The binder covers a largely hydrophobic patch of NADH-quinone oxidoreductase subunit C from Mycolicibacterium vinylchloridicum, formed by a helix and the neighbouring strands and loops. It is a nanobody, and the starting design meets this surface mainly through CDR3. All structures and affinity changes described here are predictions, with no binding measurements behind them.

Target sequence: MFGISGSGDTSGYGRLVREVALPGSTPRPYGGYFDELVDRLAEVLGADAFGAAVERIVVFRGQLTLEIRRQHLVSVAQVLRDDEQLRFELCCGVSGVHYPDDAGRELHAFYPLMSITHNRRVQLEVACRD

Starting nanobody: QVQLQESGGGLVQAGGSLTLSCAVSGLTSSIKGMGWFRQAPGKEREFVAAIDWRDGSPYYTDSVKGRFTISRDNAKNTVFLQMNSLKPEDTAVYYCAAGSESDILHLIFKNAYNYWGQGTQVTVSS

Co-folded model of the target and the binder:
């Protein structure tokens, strides 16, 4: 695991120890509308379903990405599309990235979603077999 | 191009059933998925059901799951929506749609569909 985090991670190294315990996930607060978005999604799904569906939450260069387990992709997308506070009704396409070192899950698909209603964006990521 | 013709709409009492049909003609080899959408007065067109054209896997919006069934007749290039236990909230114009995207998530978003029928009215009276 190659994350960097604040104090409390599992690594024994100074600058490195803080991030290893939370691989790839961005800690709260996410900033902007992202905290509200994630809170609402978790509220509508419920804590158990949210935890089963969402593997990672990443904020990078002003973009919120939710890595979703493949079997939950459609149900999460339907909540994002249909909930009045979310309204992510536009799927802007799909792109793929190949990660050879993620064995058995080498192809990741990325779905940028947009809410025209709320002027918001979120990206879904799912790992698939190559 | 691809042309879509819906039929089977009408007036029905709550608790009743209707079957919608969508006949597909034209250059059908590009079709990877088909769906049904509906639009109630004053509302946006919303997803109802979709079927993956290759493996026949169906997908439904939560409010119709268990009551509606999407199916297809490969020999006739026809898609059906069997609607049971109809409620007044199901009243809408129903549109058949066809898309060239094979990706599962694209089956549930209206902007991923390239071809649309004219719509058929379904009215459920209480």
């Amino acid at each position: 695991m190659f994350g960097i985090s604040g104090s409390g991670d599992t690594s024994g190294y100074g600058r490195l120890v803080r991030e290893v315990a939370l691989p790839g996930s961005t800690p709260r607060p996410y900033g902007g509308y992202f905290d509200e978005l994630v809170d609402r999604l978790a509220e509508v799904l419920g804590a158990d379903a949210f935890g089963a569906a969402v593997e990672r939450i990443v904020v990078f260069r002003g973009q919120l990405t939710l890595e979703i387990r493949r079997q939950h992709l459609v149900s999460v997308a339907q909540v994002l599309r249909d909930d009045e506070q979310l309204r992510f009704e536009l799927c802007c396409g799909v792109s793929g990235v190949h990660y050879p070192d993620d064995a058995g899950r080498e192809l990741h698909a990325f779905y940028p979603l947009m809410s025209i209603t709320h002027n918001r964006r979120v990206q879904l990521e799912v790992a698939c077999r190559d | 191009q691809v042309q879509l013709q819906e039929s089977g709409g009408g007036l029905v009492q709550a608790g009743g059933s209707l079957t919608l049909s969508c006949a597909v003609s034209g250059l059908t080899s590009s079709i990877k998925g088909m769906g049904w959408f509906r639009q109630a007065p004053g509302k946006e067109r919303e997803f109802v059901a979709a079927i993956d054209w290759r493996d026949g896997s169906p997908y439904y919006t939560d409010s119709v799951k268990g009551r509606f069934t999407i199916s297809r007749d490969n020999a006739k290039n026809t898609v059906f929506l069997q609607m049971n236990s109809l409620k007044p909230e199901d009243t809408a114009v129903y549109y058949c749609a066809a898309g060239s995207e094979s990706d599962i998530l694209h089956l549930i978003f209206k902007n991923a569909y390239n071809y649309w029928g004219q719509g058929t009215q379904v009215t459920v009276s209480s």

Residues are numbered sequentially along each chain, not by an antibody scheme.

## Mutant L105F

In the binder's CDR3, L105 rests against target L73, A77 and Y111. Replacing it with phenylalanine is expected to reduce affinity sharply relative to the starting design. The mutant has no reliable modelled pose, but a plausible explanation is that the rigid ring is too large for the space between helix and strand.

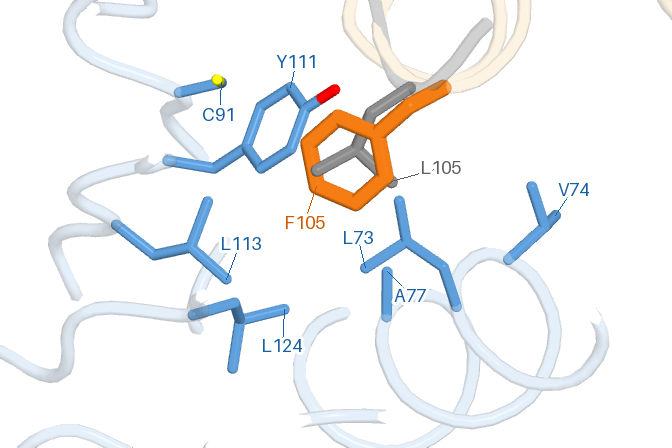
L105F, with the old side chain in gray, the new one in orange, and target residues including L73, A77 and Y111 in blue. These views use one predicted model apiece and draw its polar contacts as dashes; the text goes by what most predictions agree on, which may be fewer bonds.

## Mutant I108V

This mutation shortens CDR3 residue I108, which touches target V74 and makes a backbone hydrogen bond to R81. It is expected to reduce affinity greatly, and the binder can no longer be placed with confidence. Valine may be too short to cover the helix surface.

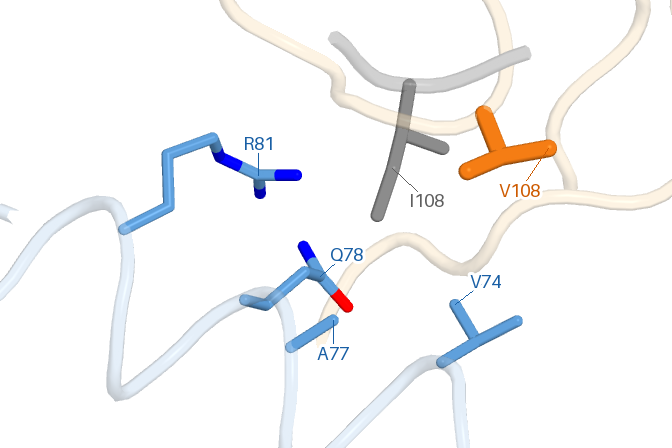
I108V beside target V74, A77, Q78 and R81.

## Mutant D103E

D103 in CDR3 lies against target Y111 and hydrogen-bonds to it. Lengthening it to glutamate is expected to enhance affinity, making this the best design so far. E103 keeps the hydrogen bond and now packs against target V94, probably because the extra methylene gives it more reach. Elsewhere, binder Y60 gains a backbone hydrogen bond to target Q78, while binder H106 eases away from V94. D103E is carried forward.

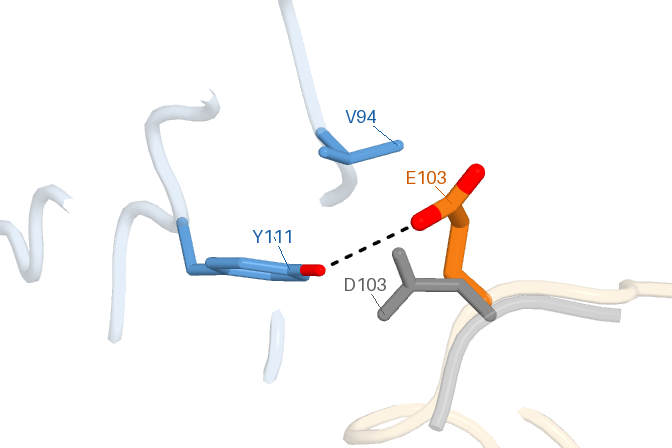
D103E with target V94 and Y111.

## Mutant L105I

In the D103E design, binder L105 contacts target L73, V74, A77 and Y111. Its isomer isoleucine is expected to reduce affinity substantially, and no dependable pose emerges. Together with L105F, this suggests that the site selects for leucine's shape, with branching next to the backbone a poor fit even at equal size.

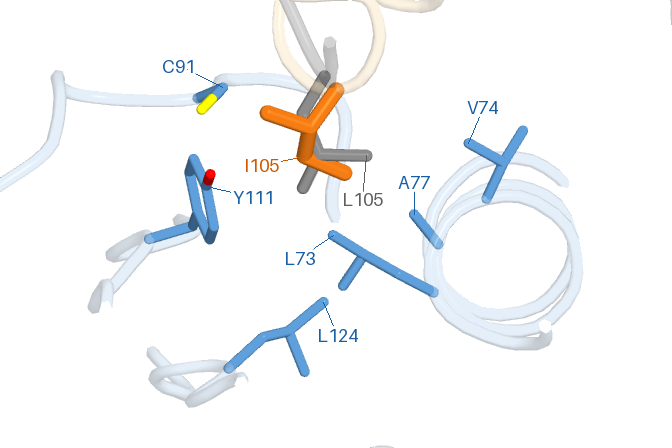
L105I among target L73, V74, A77 and Y111.

## Mutant F109Y

Tyrosine adds a hydroxyl to CDR3 residue F109, which nestles among target A77, R81, E89, L90, C91 and L113. This small addition is expected to reduce affinity by a wide margin. The mutant's contacts are uncertain, but the pocket may offer neither room nor a hydrogen-bond partner for the hydroxyl.

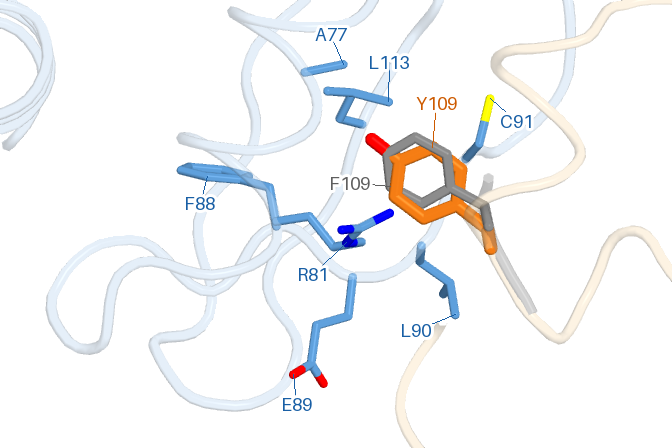
F109Y laid onto the earlier design's pose, with target A77, R81, L90, C91 and L113.

## Mutant H106F

In the best design so far, CDR3 residue H106 only grazes target C91, G93 and V94. Phenylalanine here is expected to enhance affinity. The new ring settles against those same residues, and a larger, less polar face probably suits the surface left open by a glycine between nonpolar side chains. D103E+H106F becomes the best design so far.

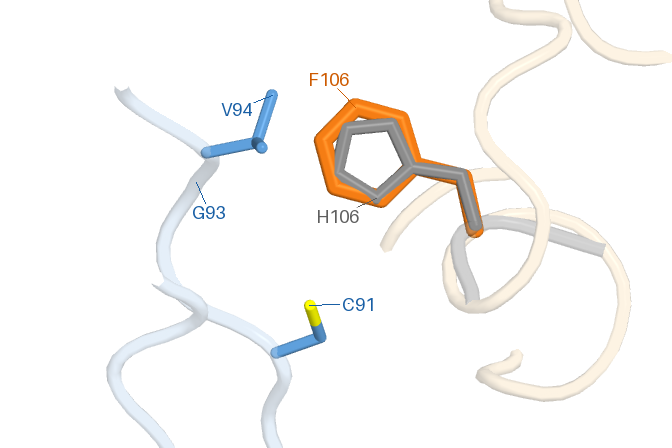
H106F next to target C91, G93 and V94.

## Mutant I104T

I104 in CDR3 leans on target V74. A change to threonine is expected to reduce affinity markedly compared with D103E+H106F. T104 hardly reaches V74, and binder E44 loses a salt bridge to target R87, although binder E103 gains packing against Y111. The smaller, more polar side chain seems a poor cover for the hydrophobic valine.

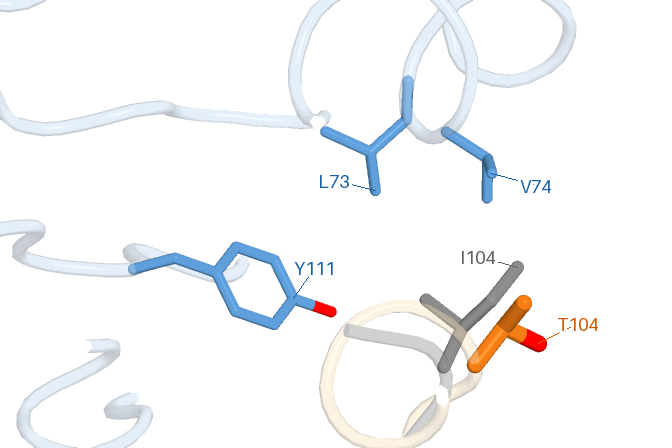
I104T near target L73, V74 and Y111.

## Mutant F106L

Leucine replaces the binder's F106 ring, which lies over target C91, G93 and V94. The swap is expected to reduce affinity steeply. L106 retains C91 and G93 but misses V94. Binder F47, Y60 and E103 also lose their respective contacts with target R81, Q78 and V94. A broad ring may help seat the whole nanobody in a way that hydrophobicity alone does not.

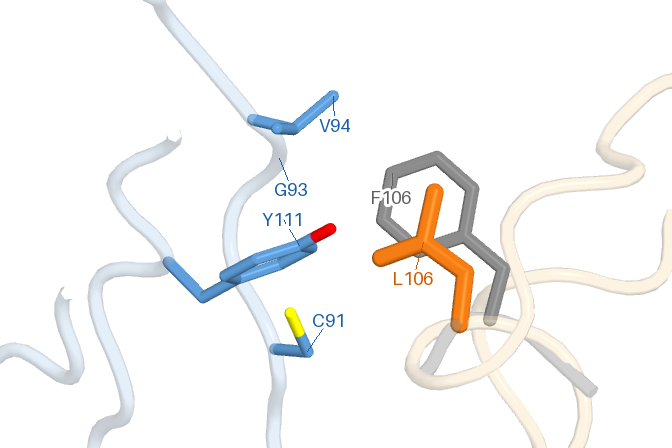
F106L with target C91, G93, V94 and Y111.

## Mutant F109Q

This mutation puts glutamine in place of binder F109, in the pocket lined by target residues including A77, L90 and L113. It is expected to reduce affinity severely, and the modelled complex is unreliable. As with tyrosine, burying a polar group is probably costly, and glutamine also gives up the ring's packing surface.

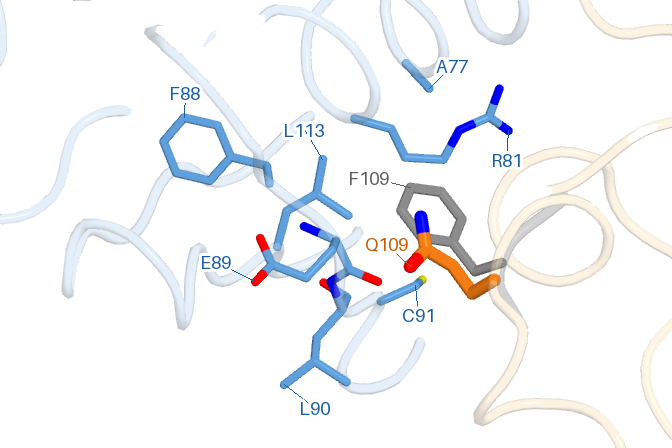
F109Q laid onto the earlier design's pose, with target A77, R81, L90, C91 and L113.

## Mutant N111V

The binder's N111, in CDR3, touches target L90 and hydrogen-bonds to the backbone of C91. With valine there, the mutation is expected to reduce affinity strongly. No trustworthy pose is available, but a valine side chain cannot make that bond and may leave a polar group on the target strand unpaired.

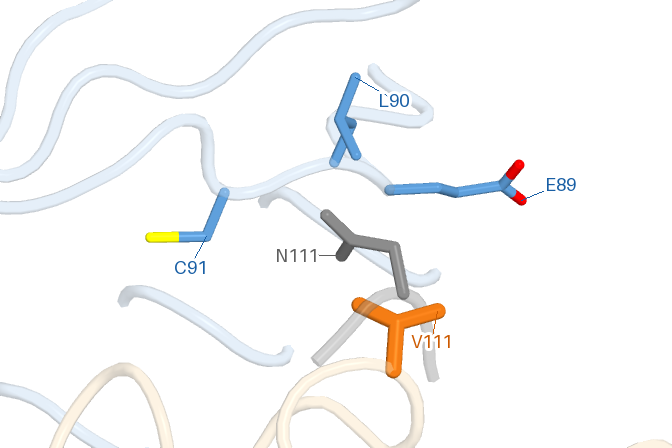
N111V alongside target E89, L90 and C91.

## Mutant Y59Q

Y59 belongs to CDR2 and sits against target V74. Exchanging it for glutamine is expected to reduce affinity considerably. Q59 still touches V74, but binder E103, I104 and F106 lose their respective packing against target V94, V74 and G93, while E103 gains packing against Y111. The tyrosine may therefore help position CDR3 on the target.

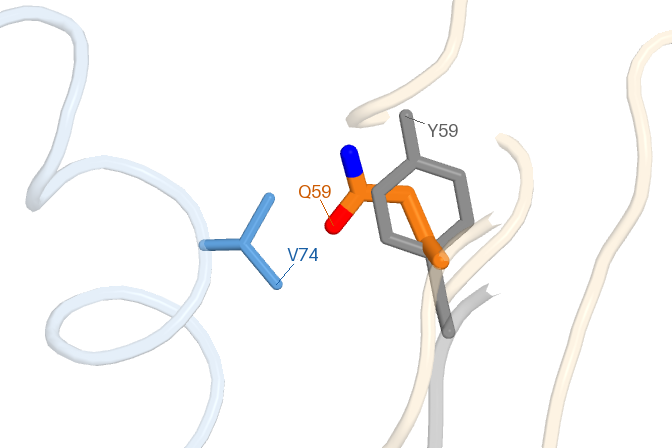
Y59Q beside target V74.

## Mutant I108Y

Here tyrosine replaces binder I108, the partner of target V74 and R81. The larger residue is expected to reduce affinity greatly. Y108 keeps both interactions and adds target Q78, and binder E103 gains packing against Y111. However, binder Y59 leaves V74, Y60 loses its hydrogen bond to Q78, and E103 leaves V94. The ring appears to win its extra contact by displacing its neighbours.

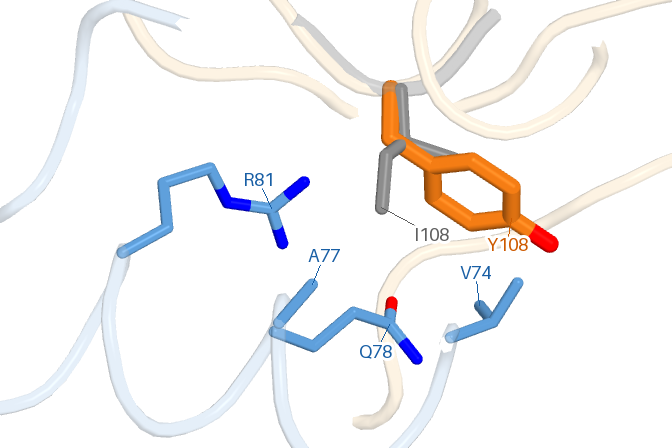
I108Y with target V74, A77, Q78 and R81.

## Mutant E103F

Binder E103 touches target V94 and hydrogen-bonds to target Y111. Introducing phenylalanine is expected to reduce affinity drastically, and it leaves the binding mode unresolved. Both aspartate and glutamate can accept a hydrogen bond from the tyrosine, so losing that bond is a likely cause, perhaps compounded by the ring's bulk.

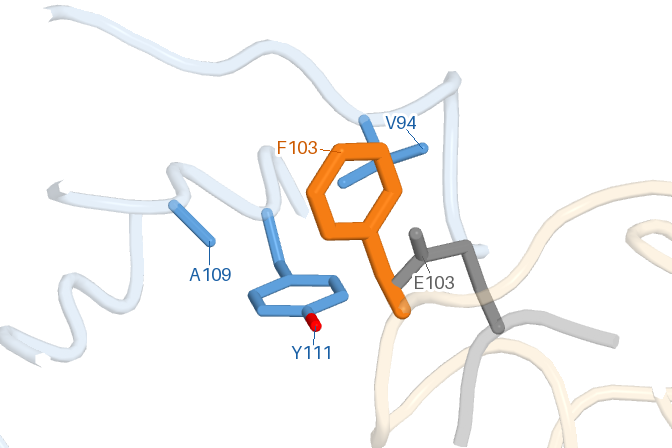
E103F near target V94, A109 and Y111.

## Mutant I108L

Leucine moves the branch point of binder I108, which contacts target V74 and makes a backbone hydrogen bond to R81. Affinity is expected to stay about the same. L108 preserves both interactions, although binder L105 loses touch with V74. Given the valine and tyrosine results, size seems to matter more here than branching. The mutation is not carried forward.

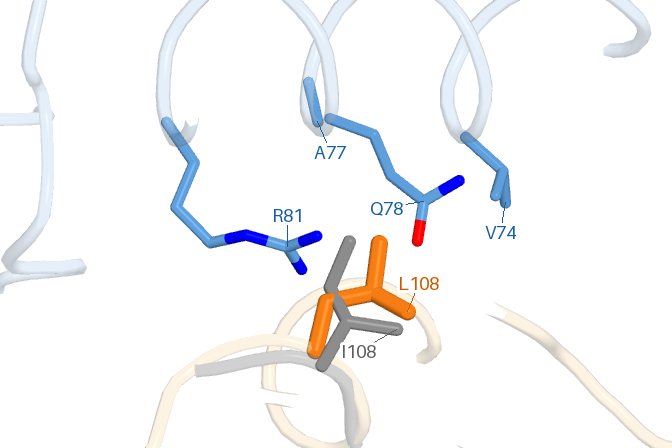
I108L next to target V74, A77, Q78 and R81.

## Mutant N111M

Methionine takes the place of binder N111, which meets target L90 and bonds to the C91 backbone. This is expected to reduce affinity sharply, and the mutant's position on the target is uncertain. That flexible methionine fares poorly, like compact valine, points to the amide's hydrogen bond as the feature that matters.

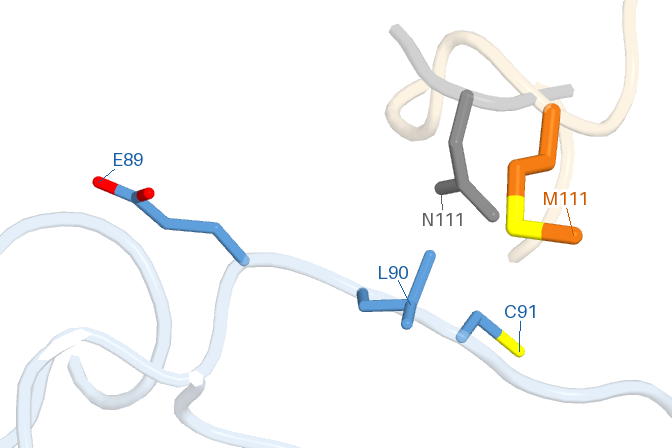
N111M with target E89, L90 and C91.

## What the target wants

The best design overall is D103E+H106F, and together these mutations are expected to enhance affinity greatly over the starting nanobody.

Final sequence: QVQLQESGGGLVQAGGSLTLSCAVSGLTSSIKGMGWFRQAPGKEREFVAAIDWRDGSPYYTDSVKGRFTISRDNAKNTVFLQMNSLKPEDTAVYYCAAGSESEILFLIFKNAYNYWGQGTQVTVSS

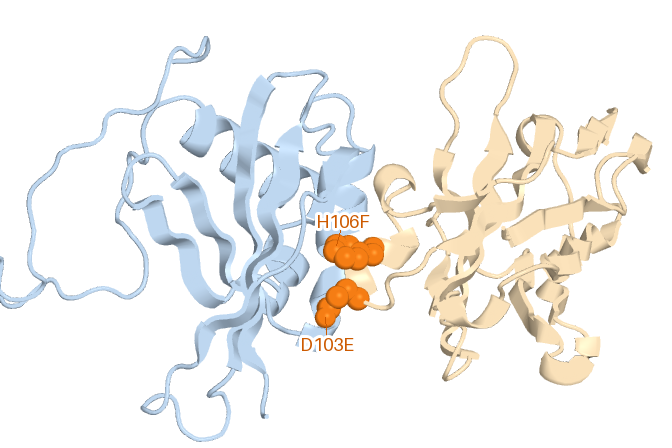
The final complex, with the target in pale blue, the binder in pale orange, and the side chains changed by D103E+H106F as orange spheres.

The predictions favor a closely fitted, hydrophobic CDR3. On the binder, that means phenylalanine at 109 in the pocket between helix and strands, leucine at 105, and phenylalanine at 106 across target C91, G93 and V94. Around target V74, they favor isoleucine at 104, isoleucine or leucine at 108, and the CDR2 tyrosine at 59. They also favor polar side chains where the target offers hydrogen bonds: glutamate at 103 for target Y111, and asparagine at binder position 111 for the C91 backbone.

The same predictions argue against replacing those polar residues with hydrophobic ones, adding polarity at 104 or 109, removing the rings at 59 or 106, reshaping 105, or changing the size of 108. A new local contact may not pay off if neighbouring residues lose their hold on the target.